Designing a minibinder against a HerA helicase domain

A protein surface that mixes greasy side chains with charged ones poses an awkward chemical problem. Covering the nonpolar groups releases water, but any charge buried along with them needs a new partner. The target here, a helicase HerA central domain-containing protein from Alphaproteobacteria, offered such a site: a mostly helical surface where leucine, alanine, tyrosine and tryptophan lay among arginines and other polar residues.

The target sequence was: MIKDAELLAIYGRRGSGKSTLTKQLLRGRPKVVVFDPRREYGGSGKMVTCRTPREVYAAALARWRQGFQIAYEPEPGNEARDLHNLVCPDNWHQMPCLWKLQEPYDRGRDTRKLTLVVEEMDLSLPVHALPADMRGMYRVCNQGRHFGIECIGVTQRPNQIAKVYRGNCAVEYIFPLADRTDQVAILQKIGNEHAEALRTLKPHHYLRYENGTVTTAKTVKPTK

The starting design, a 64-residue minibinder, was: MLSNKESELIVKAIRKRAAKLPTDEDFLEFVDKSIEVLLESQDTDLTDEEILELLEEVADKINS

Predicted complex (target, then binder):
């Protein structure tokens, strides 16, 4: 269950079922932007594809009344800067970005939240500190609720994403993990009593962690 | 809720005008004002054509 304007995380190795849950969580969402470095959400019959914040703005405006789902494809190797510029650059009042796009929400003129999906989050919001001029996503982590910006962070490497994101997550979805250091980091947060459940977790099954409580659930297995 | 044809007309008009705006500031002003028009029009008896006229007026004022 997703709470309003919350940060969520989905962790799991390749082929674990993460994308199935991500699609499930996006159903019925009125405003969706996916930060998509692997370019898996756009294309024919899928989300409209954008490569600049100006294009995101144009696509969002064109679909404003009915709602939108937009795949934003960053420049390979520039993911941290591209995420910063997409969400909240330093002069955001004068830039096409998601923070400015949600000004009607902040002013009480639009009640619809914007859902940002950050795929491969370890690329754009890494565990090491970013330079001061690349920290726009930190503002989303700390203050995004006031602008109705919620986030779903998706990664294979939960130990490799910024602590400000993980520390502010309301819900974490944990699919089978490949790396031992990631497994240890998860157990340190959710409790070592869950080690066997995590170790025996099957593809398309996950642990759900919310407010000190761990539950087990299953996704519907996707067709190819 | 708008029909697919009505949505396409509004989308087309917005794209056409947005493409002609030379600076990010002009583009952002057009987007901000267009969103206000679209939000306010939900409570009115305005037709799709009347809404499109308002959006064209927004673009014209910005380009003047």
């Amino acid at each position: 269950m997703i709470k309003d304007a919350e940060l969520l995380a989905i962790y799991g190795r390749r082929g674990s079922g993460k994308s199935t849950l991500t699609k499930q969580l996006l159903r019925g969402r009125p405003k969706v932007v996916v930060f998509d470095p692997r370019r898996e959400y756009g294309g024919s019959g899928k989300m409209v594809t954008c490569r600049t914040p100006r294009e995101v703005y144009a696509a969002a405006l064109a679909r404003w009344r009915q709602g939108f789902q937009i795949a934003y494809e960053p420049e390979p190797g520039n993911e941290a800067r591209d995420l910063h510029n997409l969400v909240c650059p330093d002069n955001w009042h004068q830039m096409p970005c998601l923070w400015k796009l949600q000004e009607p929400y902040d002013r009480g003129r639009d009640t619809r939240k914007l859902t940002l999906v950050v795929e491969e989050m370890d690329l754009s919001l890494p565990v090491h500190a970013l330079p001061a001029d690349m920290r726009g996503m930190y503002r989303v982590c700390n203050q995004g609720r006031h602008f109705g910006i919620e986030c779903i962070g998706v990664t294979q490497r939960p130990n490799q994403i910024a602590k400000v994101y993980r520390g502010n997550c309301a819900v974490e979805y944990i699919f089978p993990l490949a790396d031992r250091t990631d497994q240890v980091a998860i157990l340190q947060k959710i409790g070592n009593e869950h080690a066997e459940a995590l170790r025996t977790l099957k593809p398309h099954h996950y642990l759900r962690y919310e407010n000190g409580t761990v539950t087990t659930a299953k996704t519907v297995k996707p067709t190819k | 809720m708008l029909s697919n044809k009505e949505s396409e007309l509004i989308v087309k008009a917005i794209r056409k005008r947005a493409a002609k705006l030379p600076t990010d500031e002009d583009f952002l002003e057009f987007v901000d004002k267009s969103i206000e028009v679209l939000l306010e029009s939900q409570d009115t008896d305005l037709t799709d054509e009347e809404i499109l006229e308002l959006l064209e007026e927004v673009a014209d004022k910005i380009n003047s």

All structures and binding changes described here were predicted by a computational model, and none was observed in an experiment.

At the start, the binder's second helix made most of the contacts. Its nonpolar side chains lay along target residues including Y57, L61 and W64, while its acids D24, D32 and E36 formed salt bridges. Each mutant carried a single substitution in the current lead, the best design up to that point, and was compared with it.

The first mutant, F27→Y in the second helix, was expected to reduce affinity. The phenylalanine had rested against the target's R54, Y57 and A58, and with tyrosine the model could not place the binder reliably. Tyrosine adds only a hydroxyl, so the extra length or polarity may have suited this spot poorly.

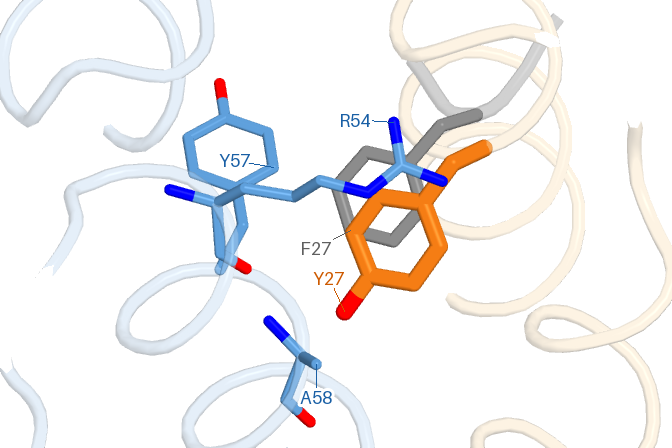
F27→Y is overlaid on the earlier design's pose, with the old side chain in gray, the new one in orange and target residues R54, Y57 and A58 in blue. Here and below, any dashes link polar atoms that lie close in one sampled model; the text goes by what most predictions agree on, which may be fewer bonds.

S7→V, in the first helix, was predicted to be damaging. The serine had only grazed the target's Q66, yet the mutant had no dependable binding position. So faint a contact does not explain the result, although valine's branched side chain is generally an uneasy fit in helices.

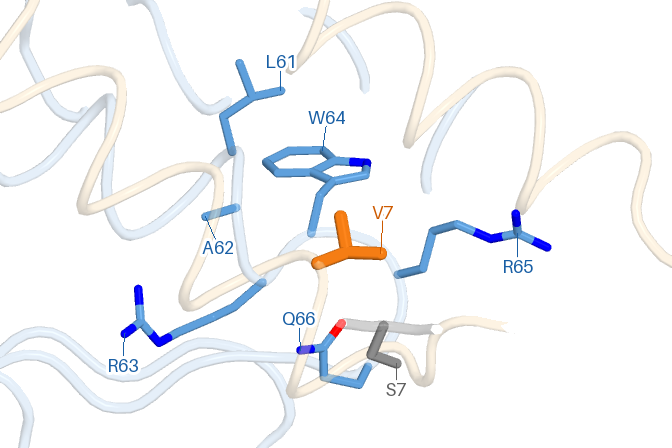
S7→V is laid onto the earlier design's pose beside the target stretch from L61 to Q66.

With V11→L, also in the first helix, predicted binding was essentially unchanged. Both side chains leaned on the target's A62, which suggests that there was room for an extra carbon but little to gain from it. Valine was retained.

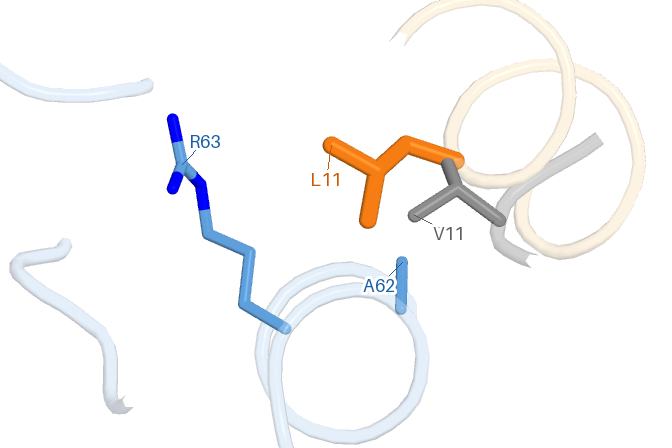
V11→L is shown with target residues A62 and R63.

E40→Q, late in the second helix, was predicted to be tolerated, with no clear gain. The glutamate had merely brushed the target's R109, and glutamine did the same. The negative charge apparently contributed little there, and the starting design remained the current lead.

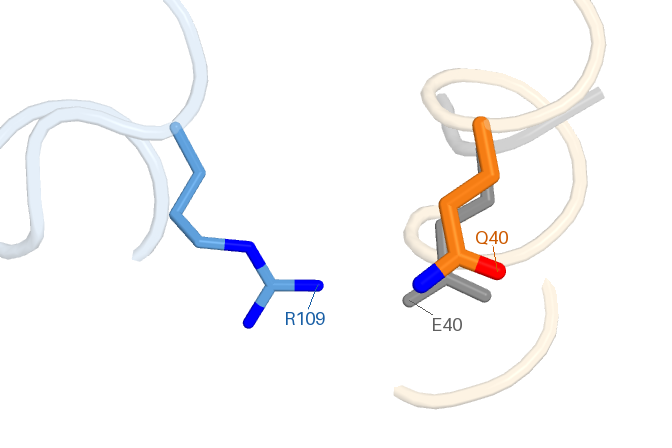
E40→Q is shown beside target residue R109.

I35→M, in the middle of the second helix, was expected to enhance affinity. Isoleucine had touched the target's L61 and W64, and methionine kept both while also reaching P104. Its longer, unbranched chain plausibly followed this nonpolar surface further. Contacts shifted elsewhere too: binder F27 gained target P96 and binder L38 gained target L61, while binder I14 lost L61 and binder F27 and L28 lost target Y57. This mutant became the current lead.

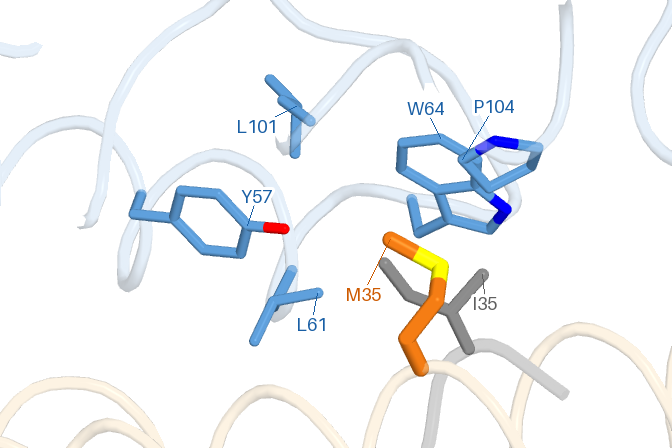
I35→M is shown among target residues Y57, L61, W64, L101 and P104.

F27→Y was then made alongside M35, and predicted binding was reduced. This time the tyrosine could be placed. It kept phenylalanine's contacts with the target's R54 and P96 and formed a hydrogen bond to the R54 backbone, but the backbone of binder A18 lost its own hydrogen bond to R54. A new bond that comes at the expense of another may not repay the cost of taking a hydroxyl out of water.

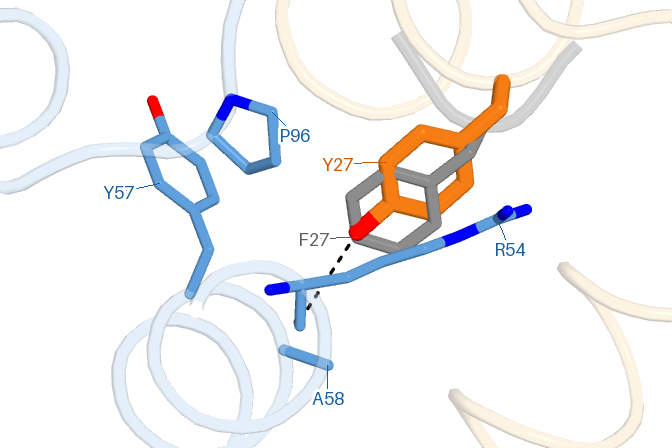
F27→Y is shown with target residues R54, Y57, A58 and P96.

The neighboring substitution L28→D was expected to hurt. Leucine had lain against Q94 and M95 in a target loop, whereas aspartate found no consistent partner, and the hydrogen bond from the binder's A18 backbone to target R54 again disappeared. A short, charged side chain probably could not replace the nonpolar surface that leucine supplied.

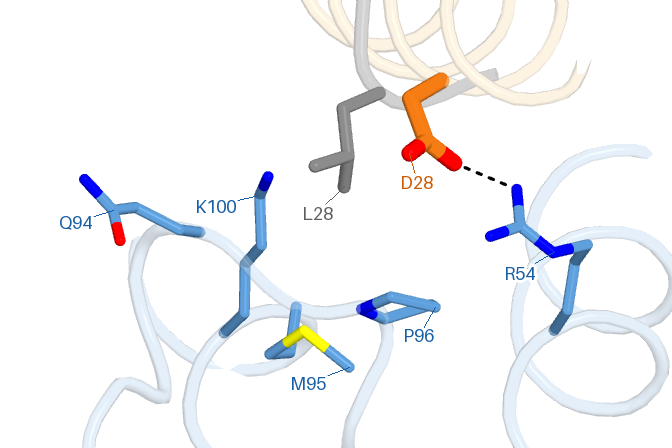
L28→D is shown with target residues R54, Q94, M95, P96 and K100.

F27→D was predicted to be severely damaging. The ring that had met the target's R54 and P96 was gone, and the model settled on no trustworthy complex. An acid near an arginine can look attractive on paper, but arginine also offers a hydrocarbon stem and a flat face, and these seem to have been better matched by a ring.

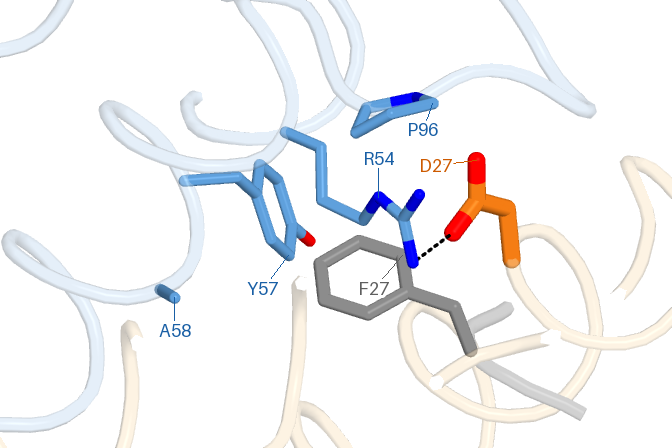
F27→D is shown near target residues R54, Y57, A58 and P96.

At the same position, F27→V was expected to reduce affinity sharply. Valine kept the site nonpolar, yet the binder could no longer be positioned with any certainty. It was probably too short to span the target's R54 and P96 as phenylalanine had. Together with tyrosine and aspartate, it suggested that this position needed both the size of a ring and a nonpolar tip.

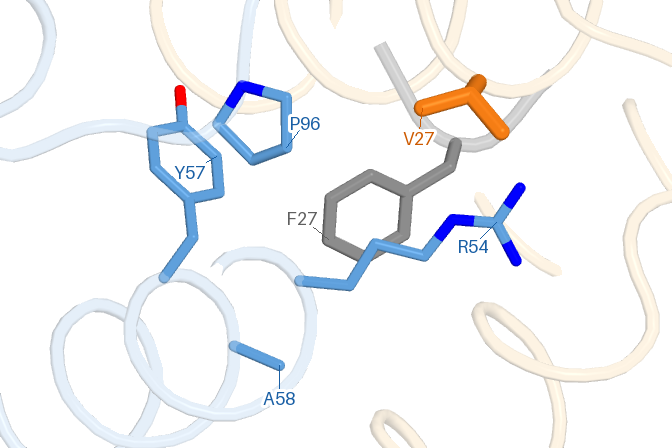
F27→V is shown near target residues R54, Y57, A58 and P96.

For T47→Y, in the loop before the binder's third helix, predicted binding was reduced. Threonine had made glancing contact with the target's R65, and the much larger tyrosine made no lasting contact at all. The contacts say little about why this was a setback, though threonine may have suited the loop's shape better.

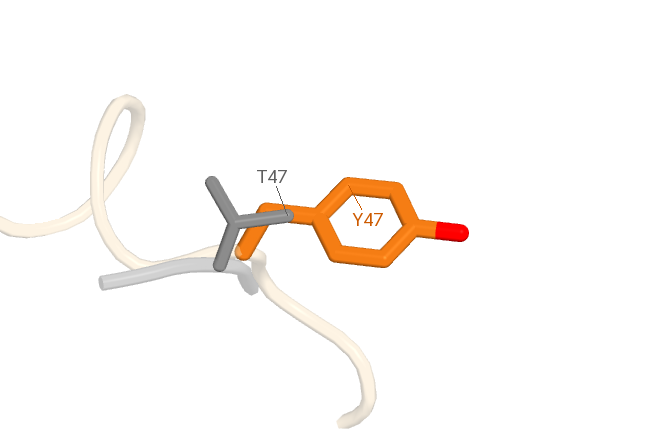
T47→Y is shown with no target residue close enough to be drawn.

L21→F, in the loop between the first two helices, was predicted to be advantageous. Both residues hydrogen-bonded to the target's R54 through their backbone, so the benefit seems to have been indirect. The backbone of binder T23 gained a hydrogen bond to R54, and binder I14 and L28 picked up target A58 and K100, respectively, although binder V31 lost touch with target L61. The ring may have settled the loop into a more suitable shape. F21 joined M35 in the current lead.

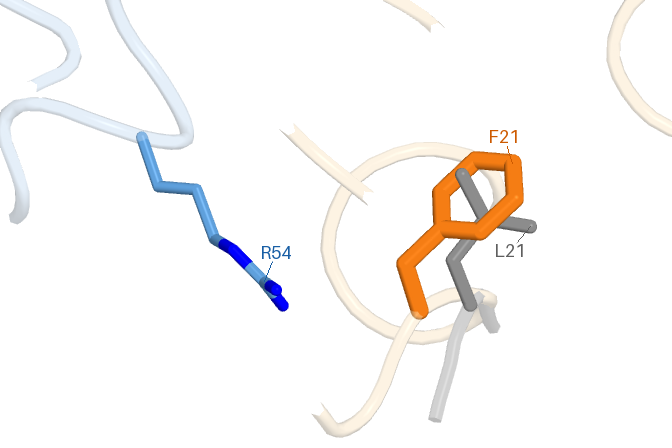
L21→F is shown beside target residue R54.

In the third helix, I51→Y was expected to hurt. Isoleucine and tyrosine both rested on the target's R65, leaving the loss unexplained by contacts. One possibility is that the bulkier ring fitted less well against the binder's own helices.

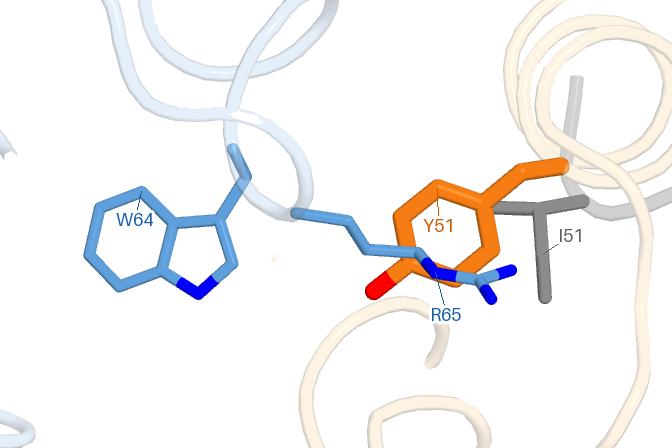
I51→Y is shown with target residues W64 and R65.

F27→D came up again, now in the design carrying F21, and predicted binding was greatly reduced. As before, removing the ring from the target's R54 and P96 left no reliable bound arrangement. The change in the nearby loop had apparently made F27 no easier to spare.

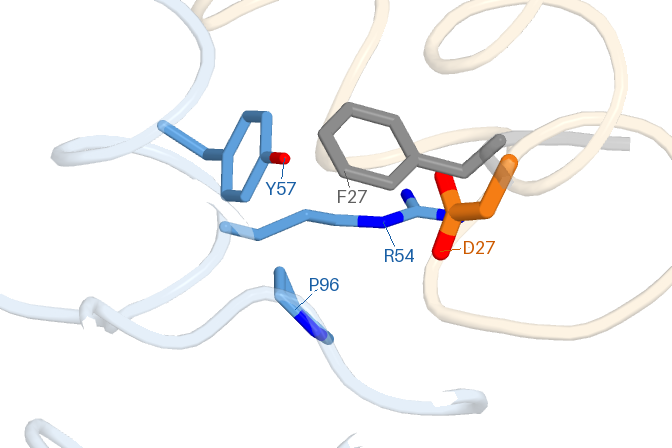
F27→D is laid onto the earlier design's pose with target residues R54, Y57 and P96.

L38→K, in the second helix, was predicted to be highly damaging. Leucine had nestled against the target's L61 and W64, and the lysine mutant could not be placed convincingly. Lysine has a long hydrocarbon stem, but its charged tip would probably have had to give up water on this greasy patch, with the target's positive R65 close by.

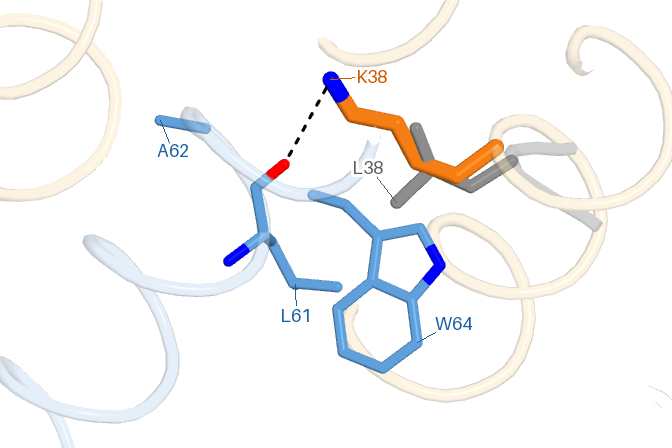
L38→K is shown with target residues L61, A62 and W64.

On the same helix, E36→Y was expected to reduce affinity by a wide margin. Glutamate had formed a salt bridge with the target's R109, and with neutral tyrosine the binding position became uncertain. The comparison with E40→Q is useful: an acid that only skimmed R109 could be neutralized, whereas the one paired with it appeared to matter. Tyrosine's bulk may have added to the cost.

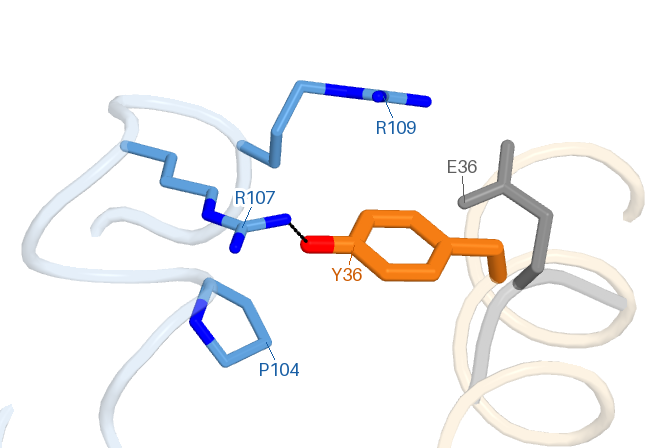
E36→Y is shown with target residues P104, R107 and R109.

R15→F, in the first helix, was expected to enhance affinity greatly. Arginine had made only marginal contact with the target's E55, but phenylalanine lay across A58, L61 and A62. Small alanines leave room on a helix for a flat ring, and covering them and the adjacent leucine was the likely source of the gain. The binder also shifted on the target. Its V11 gained contact with target A62, and its K12 came against target R63 despite their like charges, while its I14 left target A58 and its D48 lost a hydrogen bond to target Q66. The mutant became the current lead.

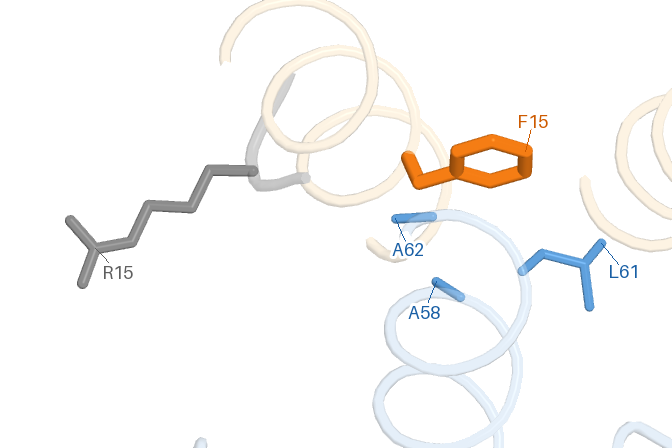
R15→F is shown with the old binder laid onto the new pose, beside target residues A58, L61 and A62.

V31→I, in the second helix, was expected to hurt badly. Isoleucine kept valine's contacts with the target's Y57 and L61 and added K100. Elsewhere, however, binder A19 lost target E55, binder F27 lost target A58, and the binder's T23 backbone lost its hydrogen bond to target R54. One extra carbon in a snug spot may have levered the neighboring surfaces apart. Valine stayed.

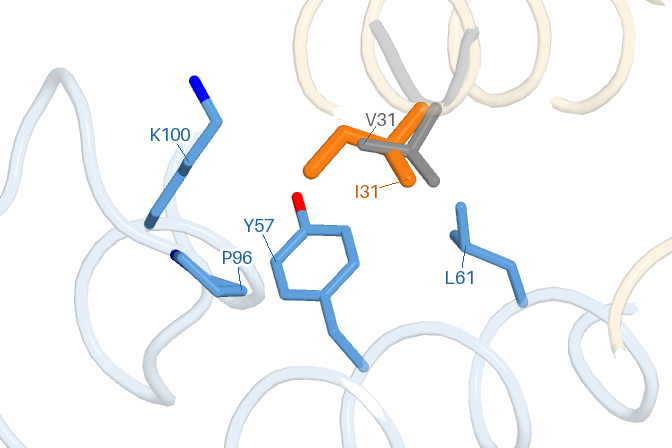
V31→I is shown with target residues Y57, L61, P96 and K100.

The best design overall therefore carried I35→M, L21→F and R15→F. Its predicted binding was greatly improved over the start, and its interface was modelled with confidence.

Its sequence was: MLSNKESELIVKAIFKRAAKFPTDEDFLEFVDKSMEVLLESQDTDLTDEEILELLEEVADKINS

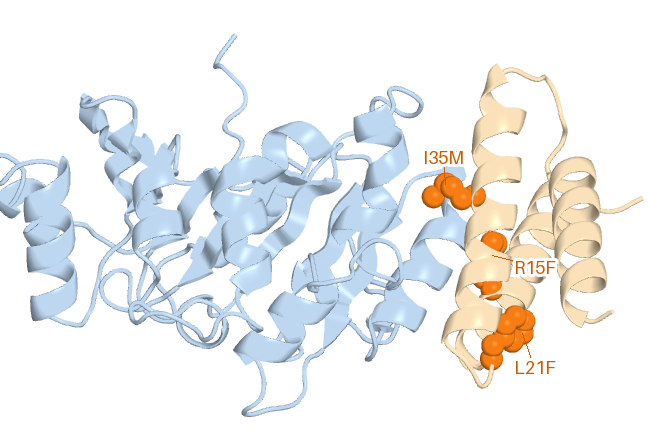
The whole final complex is shown with the target in pale blue, the binder in pale orange and the side chains that differ from the start as orange spheres.

For this target, the predictions favored a binder that covered the nonpolar strip of Y57, A58, L61, A62 and W64 with closely fitted side chains. On the binder, that meant phenylalanine at 15 over the alanines, phenylalanine at 27 against target R54 and P96, a small valine at 31, a flexible methionine at 35 reaching target P104, and leucines at 28 and 38. Around that core they favored polar partners for the target's basic residues, notably binder E36 for R109. Binder D24, D32 and D48 paired with target R54, K100 and R65, respectively, though their importance was not tested. Phenylalanine was also preferred at binder position 21, in a loop whose backbone held target R54.

The changes to avoid, by these predictions, were a charge at binder positions 27, 28 or 38, a smaller or hydroxyl-bearing side chain at 27, extra bulk at 31 and trading the acid at 36 for a ring. At the margins, valine at 7 and tyrosine at 47 or 51 were also disfavored, while positions 11 and 40 accepted conservative substitutions with no clear predicted benefit.